The target is a cupin type-2 domain-containing protein from Acidobacteriota.

Target sequence: MTRLLVAGSISLAGLLTLSLAEAQQPADDPRFTGISTVLDGKDLSAARRSFAPGARSAWHSHVNGQLLFAEKGHGRTQKRGLAMRELAPGDSDYTGPNVVHWHGAVPNEEFIQINVGFGGETKWMEKTTDDEYGGKVRK

Starting minibinder: GVRPLYFRAQISENLTAYVTILENEEGKLKVDGIVLVVSDPDDPDAVEQKRELQEPVDPLMAASRAQ

Co-folded model of the target and the binder:
Amino acid sequence: MTRLLVAGSISLAGLLTLSLAEAQQPADDPRFTGISTVLDGKDLSAARRSFAPGARSAWHSHVNGQLLFAEKGHGRTQKRGLAMRELAPGDSDYTGPNVVHWHGAVPNEEFIQINVGFGGETKWMEKTTDDEYGGKVRK
Amino acid sequence: GVRPLYFRAQISENLTAYVTILENEEGKLKVDGIVLVVSDPDDPDAVEQKRELQEPVDPLMAASRAQ
């Protein structure tokens, strides 16, 4: 007998109710005539991430691409095969679908980024070496 | 309440993304919208619009000026 008790029942029922409420427009919505339903409206994501001085991601790619915004401090980023770029506050970097890159902080300063994701798989690869972090180009 | 954050990203030479992100009181982020502005470098109106769109602005206002 499968147990769907207090935590399971409340969480499961709450998740189902919230999902249905978010996906379907009510019939009295003035923006529409009739029933319409959002099928894929949660593919966009945004997250703020802090990197300590010298910290950085592994090499990785996003199947649908990613936008990266520098909010505070200075960052570094590099697409495979291209020169490393430093980012100042207000700068942005677009990484296209399946383009392999890394990002992180400069050596002496915390970096605060905001990234926008377009859903889909992230493929994580090897860690970014000190030489690559310093600007060495890897194919 | 909710605080809007405005960002601009150059996607390609002729494509700029204007992104609005909402931050709630707990610091959680949600993408409110993305407006893509396409410019034709041979169109004088597009050159003027591109110059006006160099700043991070409300995507609705940016789209209006790009028309």

None of these binders was made or assayed, so every structure and outcome here is a prediction.

## Mutant 1: V19Y and V31L

Swapping V19Y and V31L into the starting binder gave a mutant that ranked far worse. Binder V19, on strand 2, had rested against target F69, and binder V31, on strand 3, against target L44 and V116. The mutant could not be placed reliably on the target. Both replacements were larger, so crowding is plausible, but neither swap could be blamed alone. The start remained the working design.

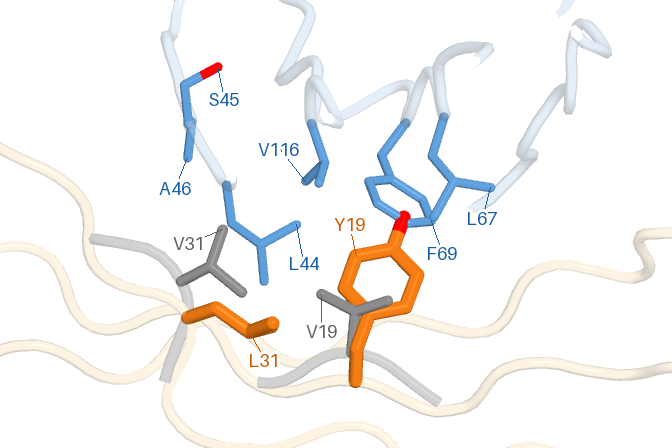
V31L and V19Y overlaid on the earlier pose near target L44, F69 and V116, with old side chains gray, new ones orange and target residues blue. The close-ups each come from a single predicted structure, whose polar contacts are dashed; the text counts only contacts that most of the models share.

## Mutant 2: Q10E and V31T

With Q10E and V31T, the binder scored below the working design. Its Q10, on strand 1, had only grazed target S92 and Y94, and the mutant's position was uncertain. Threonine has nearly valine's shape but carries a hydroxyl, which may have suited the greasy target L44 and V116 poorly. The new charge could also have contributed.

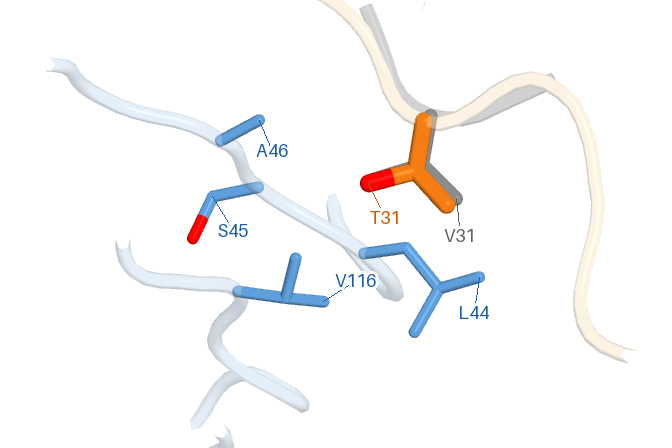
V31T beside target L44, S45, A46 and V116.

## Mutant 3: I11R

The single swap I11R came out behind in the prediction. Binder I11, on strand 1, had lain against target Y94, and no dependable arrangement emerged with arginine. The likely cost was trading a hydrophobic contact for a long, charged side chain that prefers water.

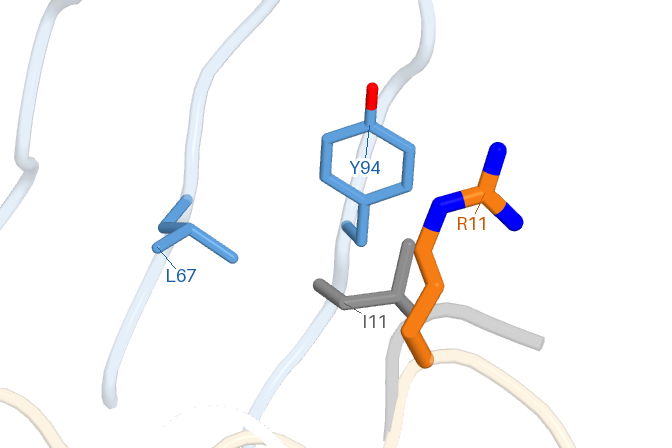
I11R overlaid on the earlier pose, near target L67 and Y94.

## Mutant 4: L5S and I11M

L5S with I11M ranked about level with the working design and was not kept. On strand 1, binder L5 had brushed target R48 and I114, whereas serine made no lasting contact. In a shifted pose, binder M11 touched target L67 as well as Y94, and binder I34 reached target L44. Beside the arginine result, this suggests that position 11 needed hydrophobic character more than an exact shape.

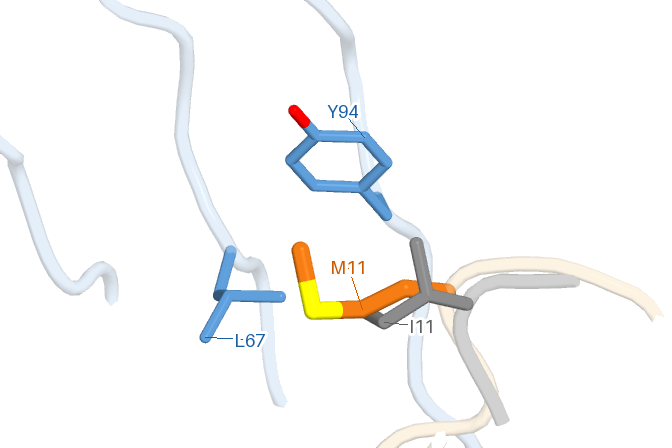
I11M near target L67 and Y94, with the old binder overlaid on the new pose.

## Mutant 5: V19F and I21F

The pair V19F and I21F ranked worse. These strand 2 positions had contacted target F69 and A46, respectively, and the mutant had no trustworthy placement. Both mutants with an aromatic ring at binder position 19 had now fallen behind, hinting at limited room, although each carried a second swap.

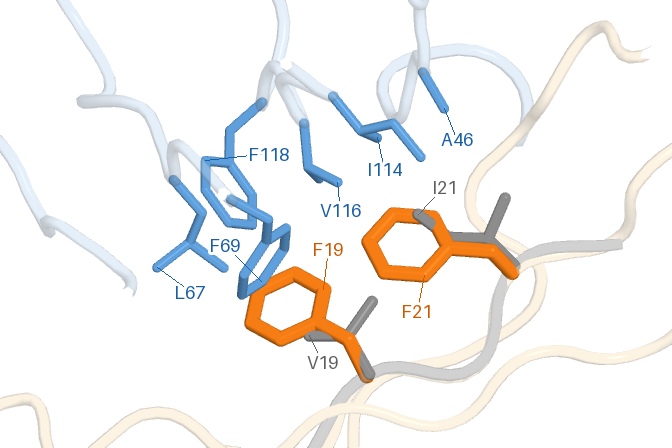
I21F and V19F overlaid on the earlier pose, with target residues including A46, F69 and I114.

## Mutant 6: E52Y

E52Y scored above the start and became the working design. Binder E52, on the helix, had lacked a regular partner, while the tyrosine settled against target L39, G41 and L44. An aromatic ring can cover such a nonpolar patch more readily than a carboxylate can. However, the binder also adopted a different pose, so the gain may not have been purely local.

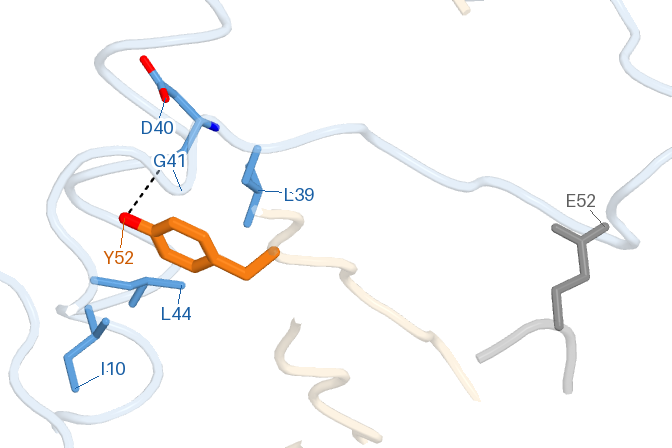
E52Y near target L39, G41 and L44, with the old binder overlaid on the new pose.

## Mutant 7: Q54L

Q54L came out behind the new working design. Binder Q54, on the helix, had skimmed target G41, K42 and L44, and leucine made fuller contact with that L44. But the pose moved, and target L39 lost both its backbone hydrogen bond with binder R51 and its packing with binder Y52. Those losses may have outweighed the local gain.

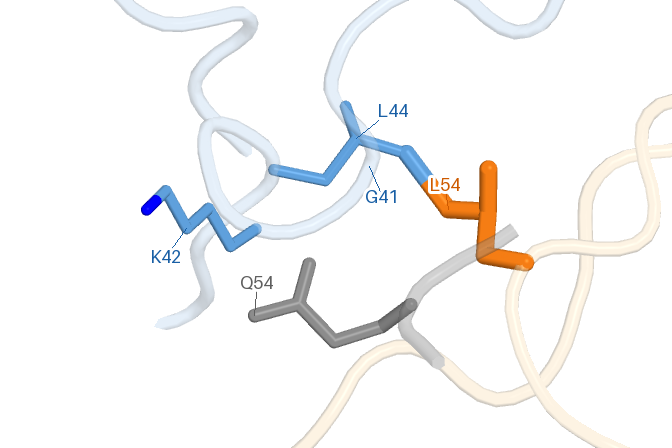
Q54L beside target G41, K42 and L44.

## Mutant 8: V35T

V35T left the ranking essentially unchanged and was not carried forward. The pose shifted, but neither valine nor threonine at this strand 3 position engaged the target consistently, which may be why a hydroxyl was tolerated.

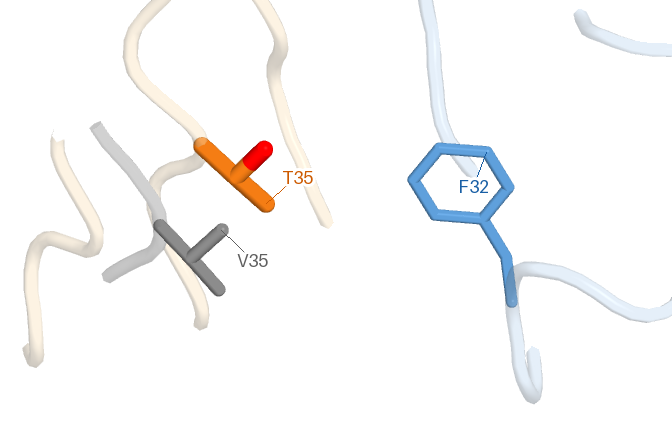
V35T with target F32.

## Mutant 9: L5I and L53A

Together, L5I and L53A roughly tied with the working design, which stayed in place. Binder I5 packed against target I114, while helix position 53 lost its backbone hydrogen bond to target G41. As the pose shifted, binder F7 moved from target I114 to V116, binder R8 gained a backbone hydrogen bond to target S92, and binder A9 and V19 left target F69. Gains and losses appear to have cancelled.

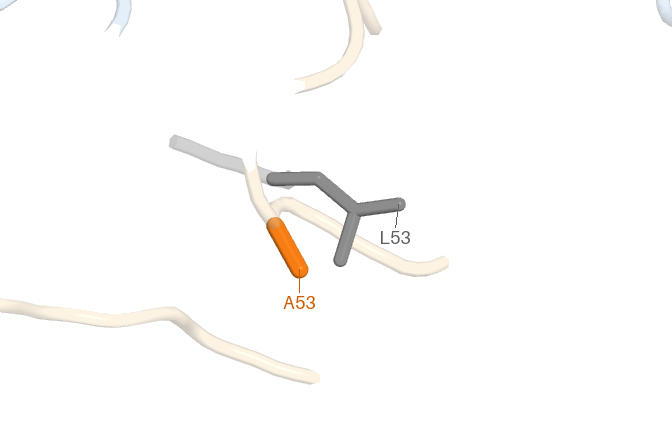
L53A with the old binder overlaid on the new pose and no target residue near enough to draw.

## Mutant 10: A9R and Q49R

A9R combined with Q49R scored far below the working design. Binder A9, on strand 1, had sat against target F69, while binder Q49, on the helix, had only fringe contact with target I35 and S36. The mutant's placement was unresolved. Forcing a bulky charge into alanine's small hydrophobic contact seems the likelier problem, though the swaps were not separated.

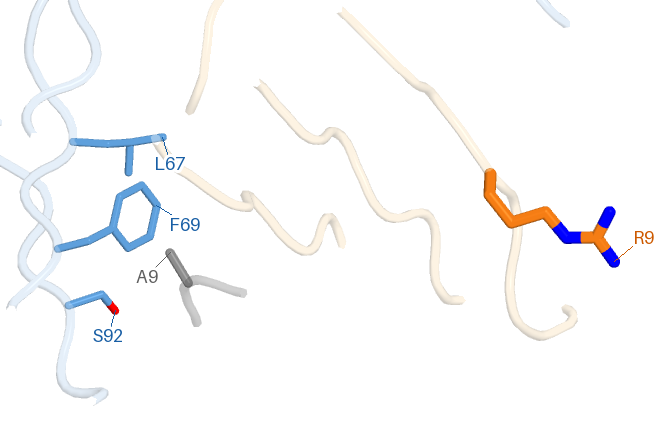
A9R overlaid on the earlier pose, near target L67, F69 and S92.

## Mutant 11: R51F

R51F came out about even and was set aside. Binder R51, on the helix, had leaned on target F32 and shared a backbone hydrogen bond with target L39; phenylalanine kept neither. In the shifted pose, binder Y52 also left target L39. Possible compensation came from binder R8 forming a backbone hydrogen bond to target S92 and binder Q54 meeting target L44.

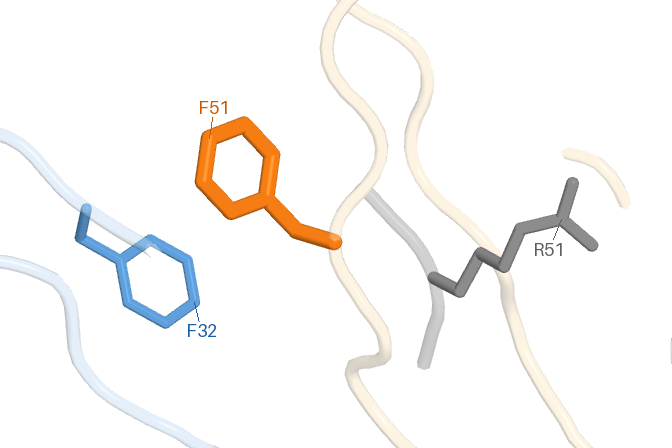
R51F near target F32, with the old binder overlaid on the new pose.

## Mutant 12: P59K

P59K ranked better and joined E52Y in the working design. Neither residue at this helix position held a target contact, but the pose shifted. Binder R8 gained the backbone hydrogen bond to target S92, and binder P56 met target F118. Meanwhile, binder I11, I21 and V31 lost their respective contacts with target L67, A46 and L44, and binder E23 approached the similarly charged target D40.

This mixed exchange does not clearly explain the gain. Proline lacks the backbone NH that a helix uses for hydrogen bonding, so replacing it may have helped the binder's own structure.

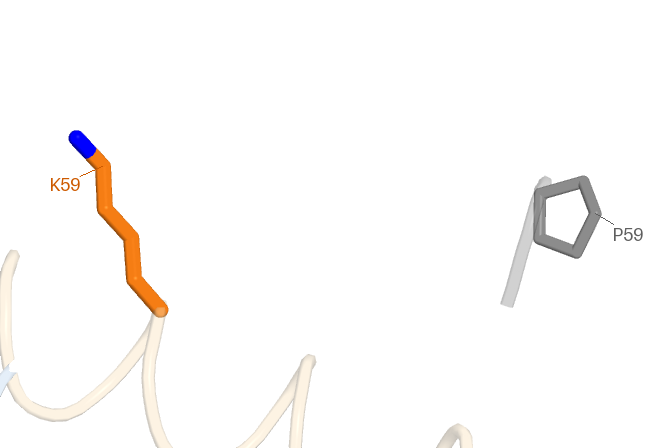
P59K with the old binder overlaid on the new pose and no target residue within drawing range.

## Mutant 13: R8S and P56I

R8S and P56I came out ahead, and both entered the working design. On strand 1, binder S8 kept the hydrogen bond to target S92, as a backbone interaction need not depend on the side chain. On the helix, binder I56 retained target F118 and added target N64. Binder E23 was no longer close to target D40, and binder L29 left target A46. Broader packing, another proline removed or less repulsion could each have helped, and neither swap can take sole credit.

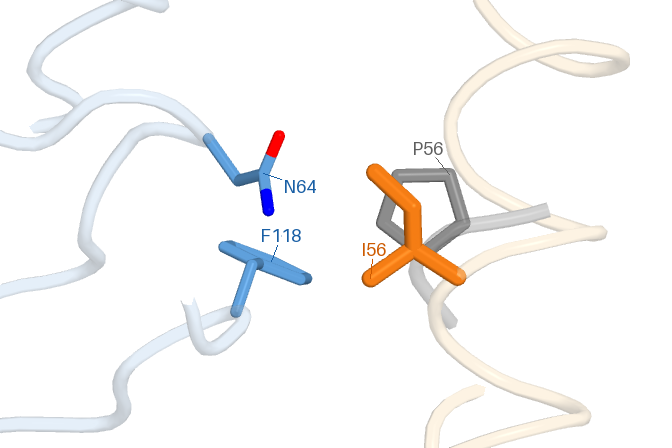
P56I beside target N64 and F118.

## Mutant 14: E23P

With E23P, the binder ranked far worse. Its E23, on strand 2, had formed a salt bridge with target R48, which proline could not supply. Binder R3 also ceased to sit near that like-charged R48, but this relief evidently did not compensate. Because proline disrupts strand hydrogen bonding too, the cost may have reflected both the lost charge pair and a strained backbone.

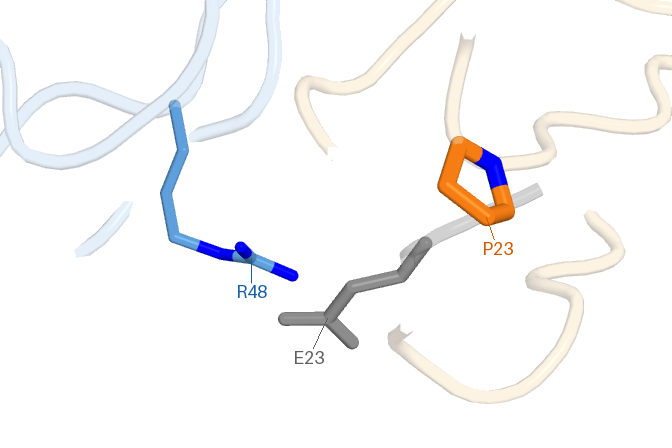
E23P beside target R48.

## Mutant 15: A9F

A9F finished far behind the working design. Where alanine had touched target F69, the ring reached target L67, L68, F69 and S92. Yet binder S8 lost its hydrogen bond to target S92, and binder V19 and L29 came away from target F69 and I114, respectively. The ring probably acted as a wedge, gaining contacts at its neighbours' expense. Limited space would also fit the mutant containing A9R.

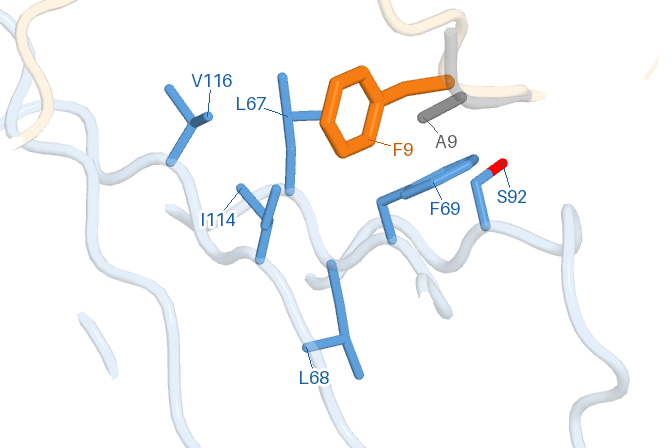
A9F among target L67, L68, F69 and S92, with the old binder overlaid on the new pose.

## Mutant 16: L53F

L53F scored below the working design. By now binder L53 lay against target F118, and phenylalanine kept that contact while extending to target Y94. Further along the helix, however, binder I56 lost target N64 and binder V57 lost target F118. The larger side chain may have prevented the helix from seating evenly.

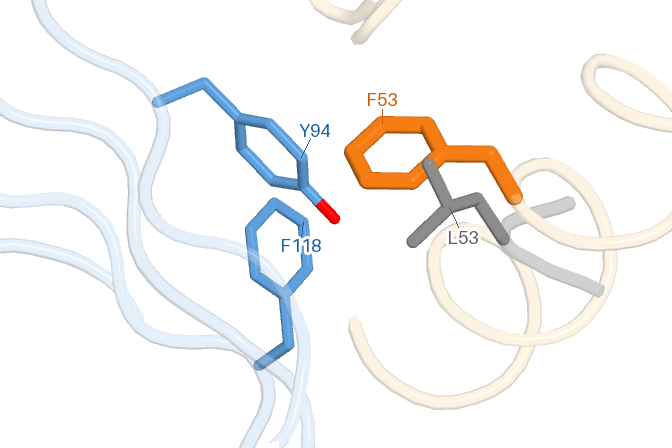
L53F beside target Y94 and F118.

## Mutant 17: L29I

L29I ranked on a par with the working design and was not adopted. This strand 3 position kept its backbone hydrogen bond to target D40 and its packing with target A47, R48 and I114, but stopped packing against D40. Binder K28 took up that contact, binder I21 met target I114, and binder G27 made a backbone hydrogen bond to target R48. Either aliphatic isomer seemed to suit the site.

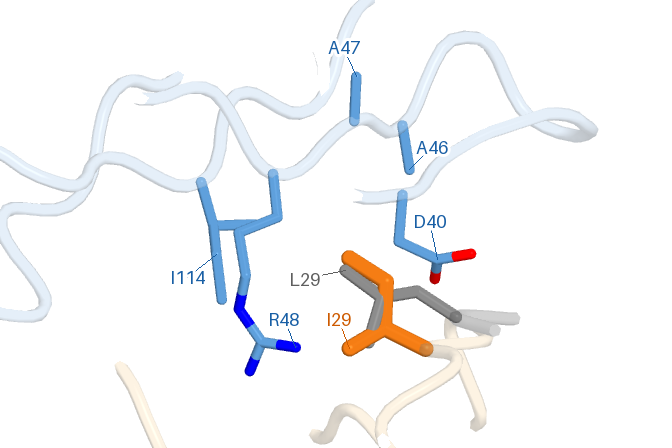
L29I among target D40, A47, R48 and I114.

## Mutant 18: Q67F

Q67F made no appreciable difference to the ranking, so the working design stood. Binder Q67, in the terminal loop, had lightly touched target L44, and phenylalanine found no stable partner. Binder Y52 gained contact with target P97, without evident benefit.

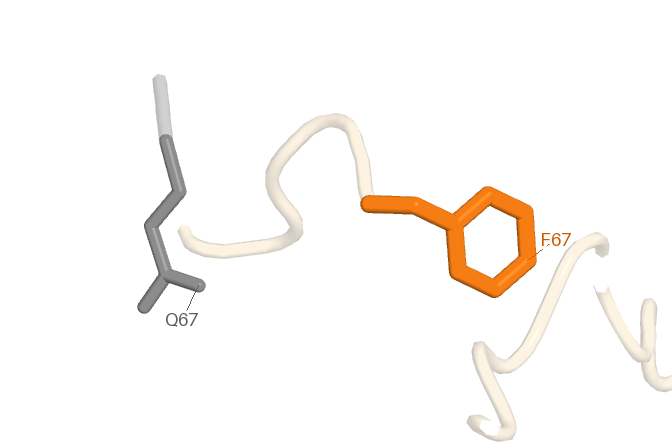
Q67F with the old binder overlaid on the new pose and no target residue close enough to show.

## What this target wants from a binder

The best design carried R8S, E52Y, P56I and P59K. It ranked far better than the start, and its interface was predicted with confidence.

Final sequence: GVRPLYFSAQISENLTAYVTILENEEGKLKVDGIVLVVSDPDDPDAVEQKRYLQEIVDKLMAASRAQ

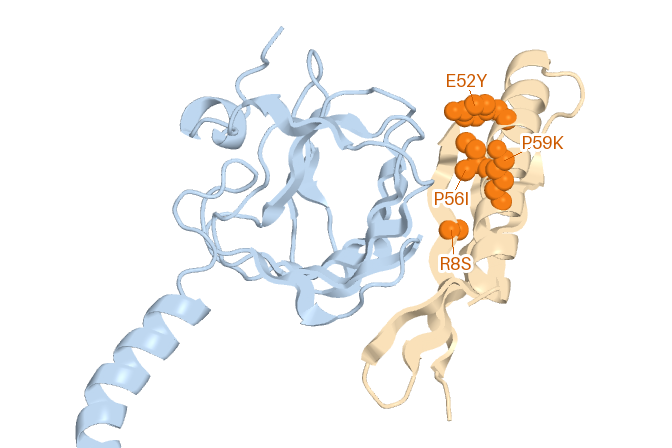
The whole final complex, with the target pale blue, the binder pale orange and the side chains that differ from the start as orange spheres.

The predictions favored hydrophobic binder strands fitted closely against the target's strands. Binder F7 covered target F69 and I114, while the small binder A9 and V19 also met F69. Binder position 11, against target Y94, accepted isoleucine or methionine, and binder position 29, against target A47, R48 and I114, accepted leucine or isoleucine. Polar anchors accompanied this packing: backbone hydrogen bonds from binder S8 and L29 to target S92 and D40, respectively, and a salt bridge from the acidic binder E23 to target R48.

On the helix, the favored design gathered the aliphatic binder L53, I56, V57 and L60 around target F118, with the prolines at binder positions 56 and 59 replaced. Tyrosine was preferred to glutamate at binder position 52, although it ended up hydrogen bonded to target N64 instead of covering the patch it first contacted.

The predictions argued against bulk at binder position 9, arginine at 11, proline at 23, phenylalanine at 53 and leucine at 54. Rings at 19 and 21, and leucine or threonine at 31, also looked unfavorable, though only in paired swaps. Above all, they disfavored side chains that gained contacts of their own while displacing those already carrying the interface.